# Side-chain replacements in a minibinder against a bacterial nucleotidyltransferase-domain protein

The target was a LicD/FKTN/FKRP nucleotidyltransferase domain-containing protein from Pseudomonadota.

Target sequence, possibly a single domain of the protein: MQASVFEPMDRTVAETVLKETKRVLDQLGIVFFLRHGTCLGAVRDDSLITWDDDLDVGSVIGLHGLTEERMYQAVELFSREGFAPNVIVSEIGLEVEMKKYDVPIDWNCYRIIGDNIYQWPVVQIPLSMHTELKEIKFLGETFLVPNPPEDYLRQRYGPDWEIPKKIGTFESDVLEMTDHSFIPPDHRKTMSLGSRFVSSSHTGYLKVLDLDGLPVHEAQIGIAATAALTGLENARTNIDGRVFFNLPVEGSYVVSIAYNDHREVLYSEWLAPHLNYVYTSNPAVPSGRRNALTNETGKPDST

Starting minibinder, 73 residues: MKVTLRIRFRAGGPSPRRIHRIQMRLLRALEDLELTPDDKRQIFRAVIDAAAAHAGEDVIVERELELDARPRR

Modelled complex:
Amino acid sequence: MQASVFEPMDRTVAETVLKETKRVLDQLGIVFFLRHGTCLGAVRDDSLITWDDDLDVGSVIGLHGLTEERMYQAVELFSREGFAPNVIVSEIGLEVEMKKYDVPIDWNCYRIIGDNIYQWPVVQIPLSMHTELKEIKFLGETFLVPNPPEDYLRQRYGPDWEIPKKIGTFESDVLEMTDHSFIPPDHRKTMSLGSRFVSSSHTGYLKVLDLDGLPVHEAQIGIAATAALTGLENARTNIDGRVFFNLPVEGSYVVSIAYNDHREVLYSEWLAPHLNYVYTSNPAVPSGRRNALTNETGKPDST
Amino acid sequence: MKVTLRIRFRAGGPSPRRIHRIQMRLLRALEDLELTPDDKRQIFRAVIDAAAAHAGEDVIVERELELDARPRR
Repeated sequence: MQASVFEPMDRTVAETVLKETKRVLDQLGIVFFLRHGTCLGAVRDDSLITWDDDLDVGSVIGLHGLTEERMYQAVELFSREGFAPNVIVSEIGLEVEMKKYDVPIDWNCYRIIGDNIYQWPVVQIPLSMHTELKEIKFLGETFLVPNPPEDYLRQRYGPDWEIPKKIGTFESDVLEMTDHSFIPPDHRKTMSLGSRFVSSSHTGYLKVLDLDGLPVHEAQIGIAATAALTGLENARTNIDGRVFFNLPVEGSYVVSIAYNDHREVLYSEWLAPHLNYVYTSNPAVPSGRRNALTNETGKPDST
Repeated sequence: MKVTLRIRFRAGGPSPRRIHRIQMRLLRALEDLELTPDDKRQIFRAVIDAAAAHAGEDVIVERELELDARPRR
């Protein structure tokens, strides 16, 4: 059996899709802004990024007259216009995932949470950047971007956001540079109590090893589900280098690890309940790792 | 069961969000199978390893996996 991944978009077709999206939203009087790579390309390069594989636009529910009702009216119109919309609901917002002419475009409608909006996986962005959007000329039209767009892009992509990536390099992992935006425990719901299981085979654990393969006592561990405001309690590893957890579901998680002067945030770990994982740092790749946790199959600690 | 993944990388390489999207699209493409958690981790690892090995290349990468999965229908 074979599975294939979508090819990146043709720039000319992508420009057409973005303009058609603008026409739909403008017809309904819905204010929207460019975001992520689409905003970056417009501001830095005055073009769509040649290796980008989707278009990204956004709106804020509760700003500029947008309601969920108006959002679903737009979804219906996008459907009639052949965009094939799919709405994904989470604690941080409603994502309208669409595709037309084989070009993906995401219209994310963010929730206001305190003084912020939150972007996948749990990146905190000030609401104040979205209250008075900035106009830019782009593709022969007027679009809106977060204001100031430079501050938004710096927060999203780090201090070197103005430097185009060379062909063949990965984008910096912006979440490592903004790990302070990980929602602190005092502003989030606790993870649903599937209760900690004390030393049982129902419980999963994360074991932290240093570079010498020795367990790290008192490492600070945080776990949160991707695109959620809830997370596991922050916990410290025991003398065997372990923290125990009970994940509510199999899925994507953000995991933070800190001990001594070492710190790493793993932004996309696919974890399952009742499985055991091992963390070791990698000095050659100090940030931006994904699926870095490895399974540990072992006998129960009993006997 | 053997499964062959075909993944297209552009020369700029994918961001963390794009890698996540590739992984989710692969799970959707394999929705006719009853994938175990280990199957999903193998698929996810294959995407990460392919992205690292082909950084800077505009290529289609094939990875063959041995999964525990069974056809759903």

All structures and outcomes described here were computed, and no binding measurement supports them.

## 1. R21N and A55L

The starting design served as the first baseline. Binder R21, on the first helix, formed salt bridges with target D54, E95 and D106, while binder A55, in a loop, rested against target F170. With R21N and A55L, the modelled interface deteriorated, and the candidate was set aside.

The altered binder could not be placed reliably, so its contacts were unknown. Asparagine is short and neutral, and probably could not replace an arginine reaching into a cluster of carboxylates. Leucine may also have crowded F170; the effects were not separated.

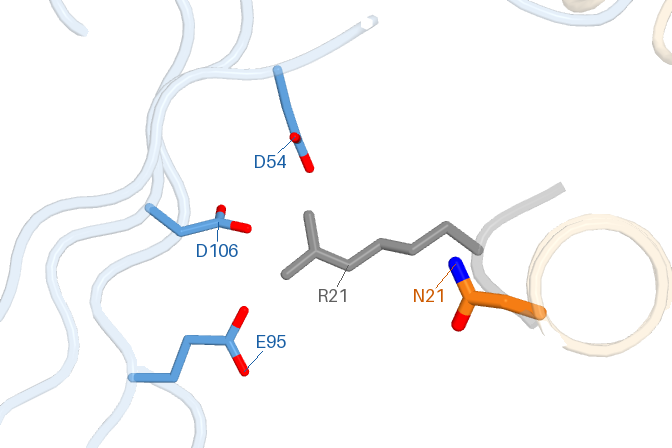
R21N laid onto the baseline pose, with the old side chain in gray, the new one in orange, and target D54, E95 and D106 in blue. Only one of the repeated predictions is pictured each time, with dashes for its possible hydrogen bonds; only those that persist from model to model count as bonds in the text.

## 2. G12A and R18E

This candidate combined G12A, at a loop glycine that grazed target W51 and G168, with R18E, at a first-helix arginine paired with target D52 and D53. The modelled interface deteriorated, and neither replacement was kept.

No dependable arrangement of the complex emerged. Charge reversal was the likeliest cause, since glutamate would be repelled by the aspartates that had attracted arginine. Losing glycine's backbone freedom could have added to the cost.

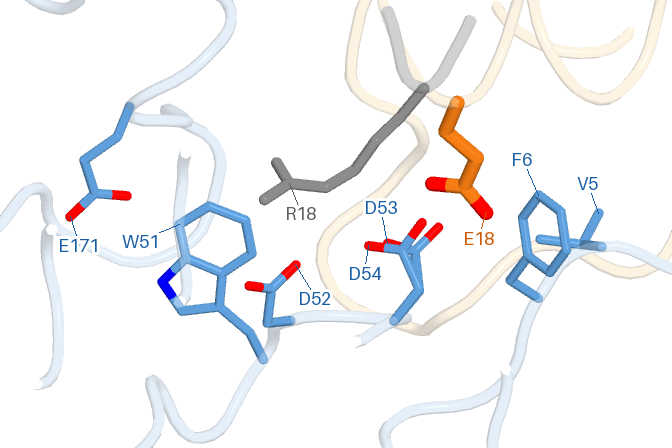
R18E shown with target W51, D52, D53, D54 and E171.

## 3. K40E and F44W

On the binder's second helix, K40 formed a salt bridge with target E250, and both K40 and F44 lay against target W270. Introducing K40E and F44W together caused the modelled interface to deteriorate, leaving the baseline in place.

The prediction gave no trustworthy contacts. Glutamate at position 40 would have faced a like charge, and tryptophan at position 44 may have been too large for the space beside W270. Either could have accounted for the result.

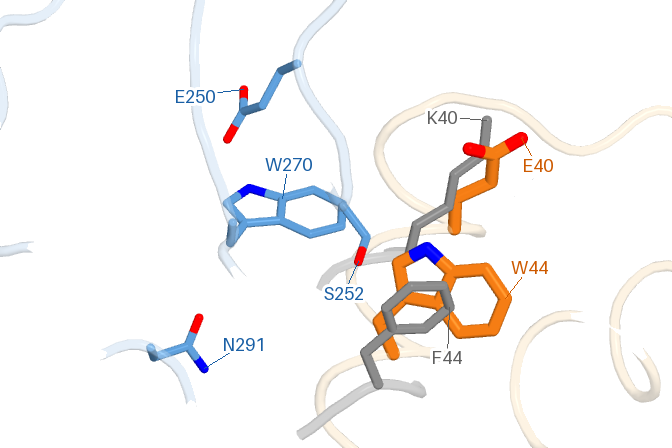
K40E and F44W shown with target E250, S252, W270 and N291.

## 4. R17N and L30F

The replacements R17N and L30F both fell on the first helix. Binder R17 bridged to target D56 and D106 and touched H36 and W120, although it also sat near the target's positively charged R35. Binder L30 contacted target M1 and A3. The modelled interface deteriorated, and the pair was dropped.

The binder's position became uncertain. Any relief of repulsion from R35 was apparently outweighed, perhaps by the loss of the salt bridges or by a poor fit of phenylalanine against the target's N-terminus.

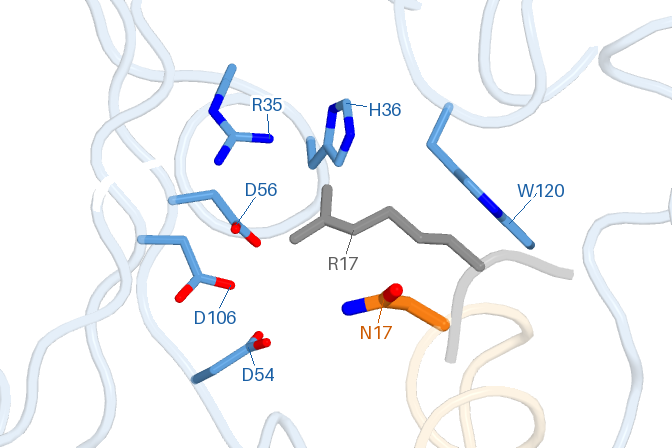
R17N shown with target R35, H36, D56, D106 and W120.

## 5. I7V and D38K

Binder I7, in the first strand, had only a glancing contact with target V5, and binder D38, on the second helix, was hydrogen-bonded to target N295. In the candidate carrying I7V and D38K, the modelled interface deteriorated, so the starting design remained the baseline.

There was no reliable complex to inspect, and the modest original contacts did not readily explain the loss. One possibility was that lysine disturbed both the hydrogen bond and the start of the helix, where acidic residues are generally favored.

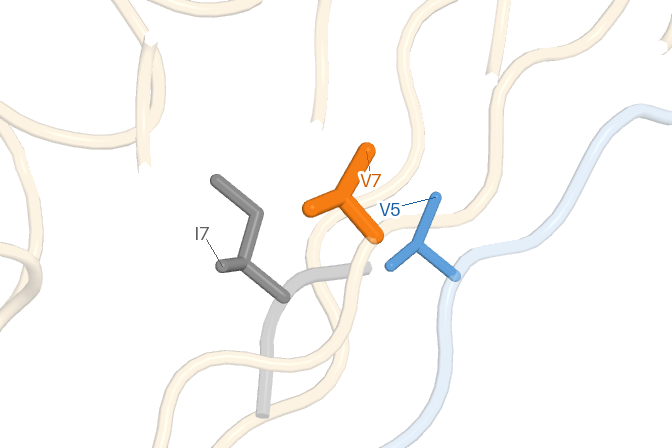
I7V shown with target V5.

## 6. R6S and A55T

R6S altered a first-strand residue that leaned on target Q2 and shared backbone hydrogen bonds with target A3 and V5. A55T altered the loop alanine beside target F170. Together they made the modelled interface deteriorate and were discarded.

The candidate found no well-defined position on the target. Serine can make the same backbone bonds as arginine, though it may support a strand less well. Both candidates that enlarged A55 had fared poorly, suggesting limited room near F170, but each carried another replacement.

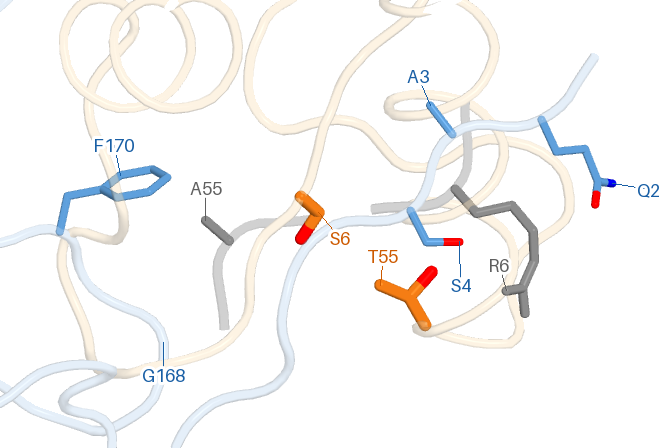
R6S and A55T laid onto the baseline pose, with target Q2, A3, S4, G168 and F170.

## 7. R6L

Binder R6, with its contact to target Q2 and its backbone pairing to A3 and V5, was next changed alone, by R6L. The modelled interface held about level, and the baseline was retained.

Leucine made no persistent contact with the target. Elsewhere, binder R18 gained a salt bridge with target D54, and binder R21 with target E97. Arginine thus seemed dispensable at position 6, possibly because the first helix compensated. This cast more suspicion on A55T in the preceding candidate, without clearing serine.

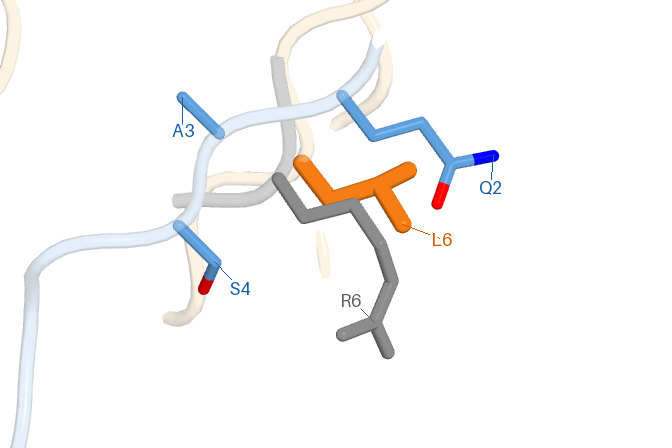
R6L shown with target Q2, A3 and S4.

## 8. L5W

L5W placed a large aromatic side chain in the first strand, where leucine had only brushed target A3. The quality of the modelled interface was essentially unchanged, and the replacement was not adopted.

Tryptophan reached target M177, and the binder shifted. Binder R6 lost its backbone bond to target A3, binder L26 also left A3, and binder R10 parted from target P8. The new hydrophobic contact appeared to have been paid for with existing ones.

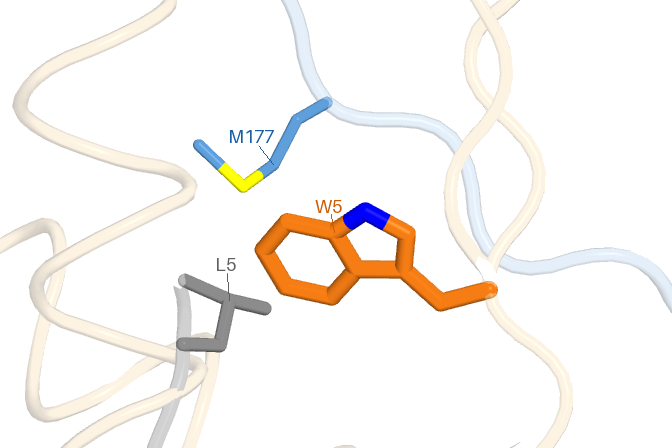
L5W and target M177, with the baseline binder laid onto the new pose.

## 9. I7L and F44L

Leucine was introduced at two sites: I7L, where isoleucine lightly met target V5, and F44L, where phenylalanine sat against target W270. The modelled interface improved, and this candidate became the baseline.

Binder L7 now contacted target A3, while L44 stayed against W270, joined there by binder R41. Binder R10 and R18 gained contacts with target E7 and D54, respectively. In exchange, binder V3 left target M1, and binder R17 and R21 lost their respective salt bridges to target D56 and D54. The smaller residue at position 44 may have let the second helix settle around W270, although a contribution from I7L could not be excluded.

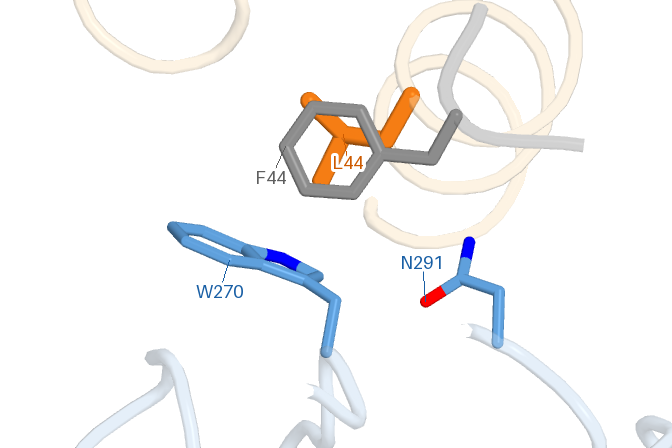
F44L shown with target W270 and N291.

## 10. I48K

Binder I48, one helical turn beyond L44, lay against target R290 and N291. With I48K alone, the modelled interface improved, and the lysine was carried forward.

K48 preserved those contacts while adding a salt bridge to target E269 and a hydrogen bond to the backbone of target Y267. Binder I22 lost touch with target V5. Lysine probably suited this polar site because its methylene chain could stand in for isoleucine while its amino group reached partners that a hydrocarbon could not satisfy.

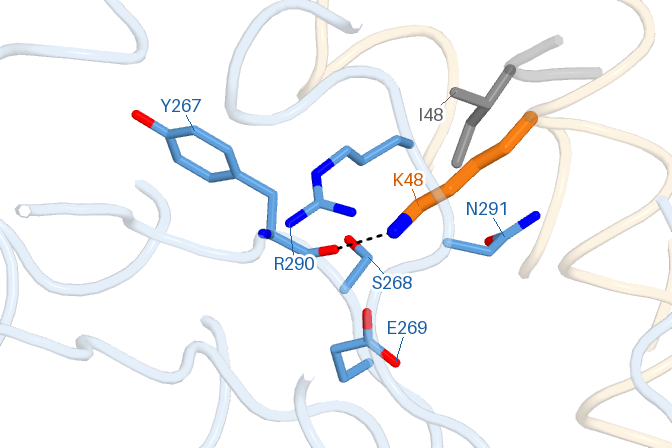
I48K shown with target Y267, S268, E269, R290 and N291.

## 11. L44F

L44F restored the original phenylalanine where the baseline's leucine met target W270. The modelled interface deteriorated sharply, and leucine stayed.

The binder could no longer be positioned with confidence. This single replacement showed that leucine was strongly preferred in the current background. Phenylalanine had nevertheless been accommodated in the starting design, so the penalty seemed to depend on context: with L7 and K48 present, the helix may have sat in a way that left too little room for a rigid ring.

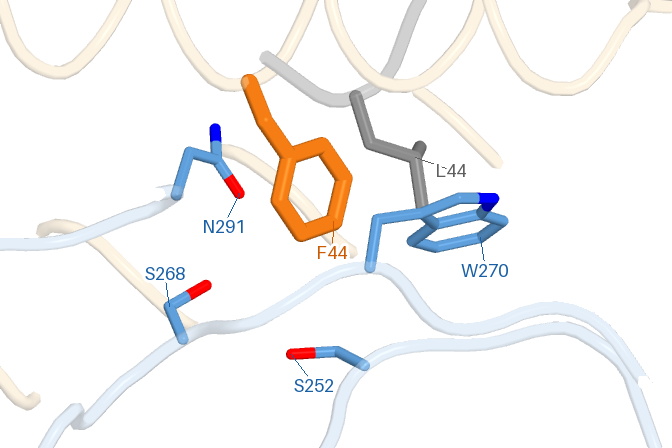
L44F shown with target S252, S268, W270 and N291.

## 12. G13A and A29E

Binder G13, in the loop before the first helix, made marginal contact with target D53, while binder A29, on that helix, had no lasting target partner. G13A and A29E together improved the modelled interface, and both entered the baseline.

A13 rested against target F170, whereas E29 still made no stable contact. Binder Q23 gained a hydrogen bond to target S268, and binder R41 lost one to the backbone of target W270. A methyl group meeting an aromatic ring offered the most direct explanation, but an indirect effect of E29 on the helix remained possible.

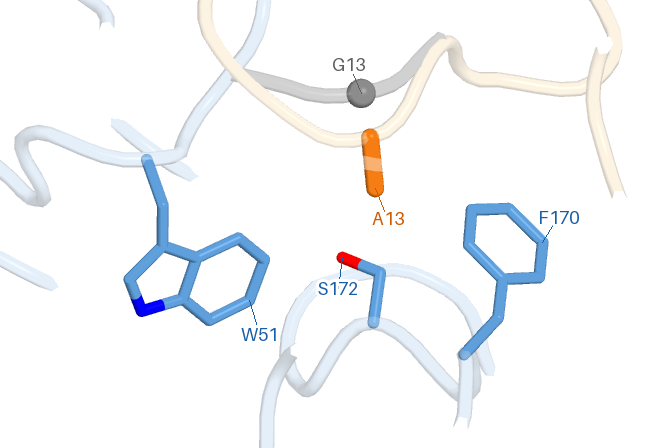
G13A with target W51, F170 and S172, the previous binder being laid onto the new pose.

## 13. R10Y and D38E

In this baseline, binder R10 in the first strand formed a salt bridge with target D102, and binder D38 only skimmed target N295. The replacements R10Y and D38E left the modelled interface about as good as before and were not retained.

Tyrosine found no consistent partner, and E38 stayed at the fringe of N295. As the binder shifted, its R41 gained a salt bridge with target E269, and its R18 traded a bridge to target D54 for packing against D53. The D102 pairing appeared expendable, at least when other contacts could rearrange.

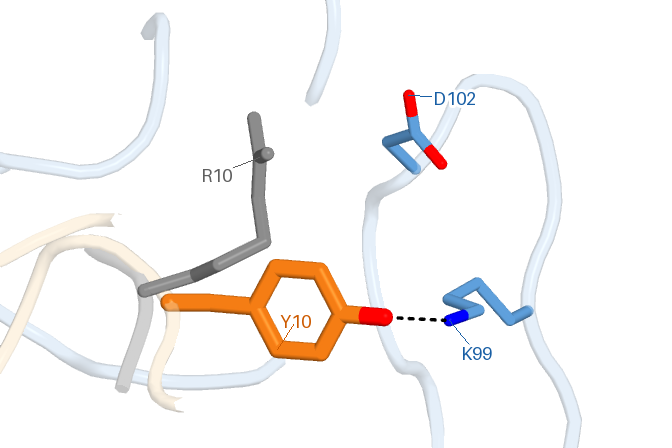
R10Y shown with target K99 and D102.

## 14. R17S and K48E

Binder R17 now paired with target E95 and lay against W120. Binder K48 bridged to target E269, touched R289 and R290, and hydrogen-bonded to the backbone of N291. Under R17S and K48E the modelled interface deteriorated, and the baseline stood.

In the shifted complex, S17 still touched W120 but offered no charge to E95. E48 formed a salt bridge with R290 and a hydrogen bond with N291. Binder V3, P16 and R18 gained contacts, but P16 left target Y267, R21 stopped packing against target E97, and Q23 lost its bond to target S268. The new ion pair apparently did not repay these losses, though neither replacement could be blamed alone.

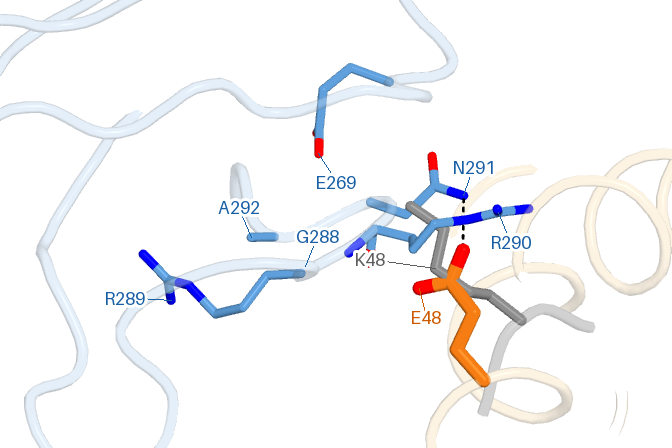
K48E shown with target E269, R289, R290 and N291.

## 15. K40R and R41K

K40R and R41K exchanged neighboring basic residues on the second helix. Binder K40 had paired with target E250 and flanked W270. Binder R41 had lain against target W270, Y277 and N295, with a hydrogen bond to Y277. The modelled interface deteriorated severely, and the exchange was rejected.

No credible docking remained. Since net charge was conserved, shape was the likely cause. Lysine lacks the flat guanidinium group that suits aromatic neighbors at position 41, and arginine may have been too bulky at position 40.

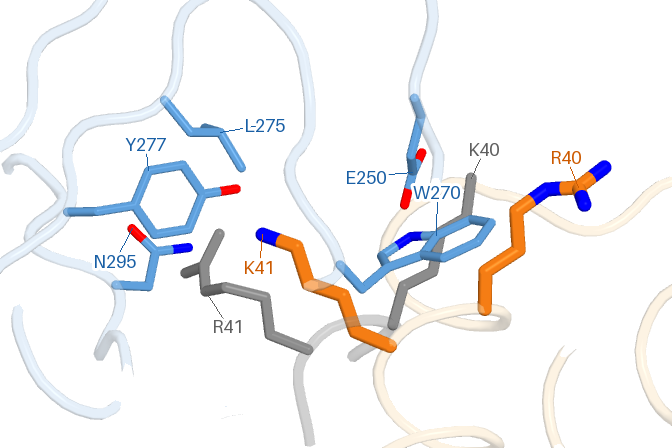
K40R and R41K shown with target E250, W270, L275, Y277 and N295.

## The resulting design and the target's preferences

The best design was candidate 12, carrying I7L, G13A, A29E, F44L and I48K. Its modelled interface was greatly improved over the start, although predicted with only moderate confidence.

Final sequence: MKVTLRLRFRAGAPSPRRIHRIQMRLLRELEDLELTPDDKRQILRAVKDAAAAHAGEDVIVERELELDARPRR

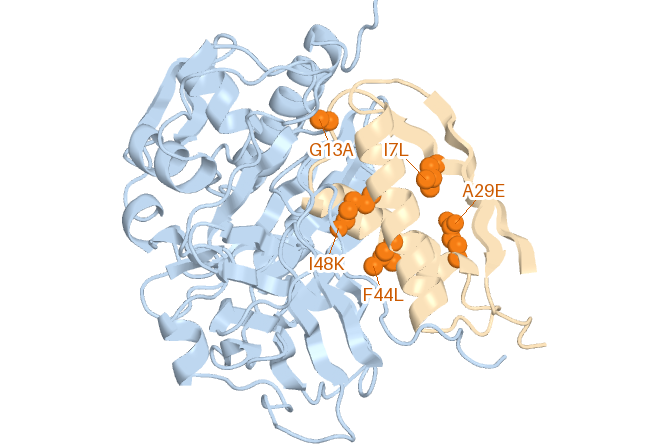
The final complex, with the target in pale blue, the binder in pale orange, and side chains that differ from the start as orange spheres.

The predictions favored a positively charged first helix, with binder R17, R18 and R21 facing the acidic patch of target D53, D54, E95, E97 and D106. Every candidate that neutralized or reversed one of these arginines lost ground, though always alongside another replacement. Nearby, binder P16 and H20 met target W120, binder H20 and Q23 hydrogen-bonded to target S268, and the small binder A13 touched target F170.

Around target W270, the predictions favored aliphatic packing from binder M24, L27 and L44, bordered by specific basic residues: K40 for target E250, R41 for target Y277 and K48 for target E269. Leucine at 44 and lysine at 48 had the clearest support, each having been tested alone. Binder positions 5, 6 and 10 tolerated some change without benefit. The changes to avoid, on this computed evidence, were acidic residues at 18, 40 or 48, an aromatic ring at 44 in the improved background, the exchange of lysine and arginine at 40 and 41, and possibly added bulk at 55.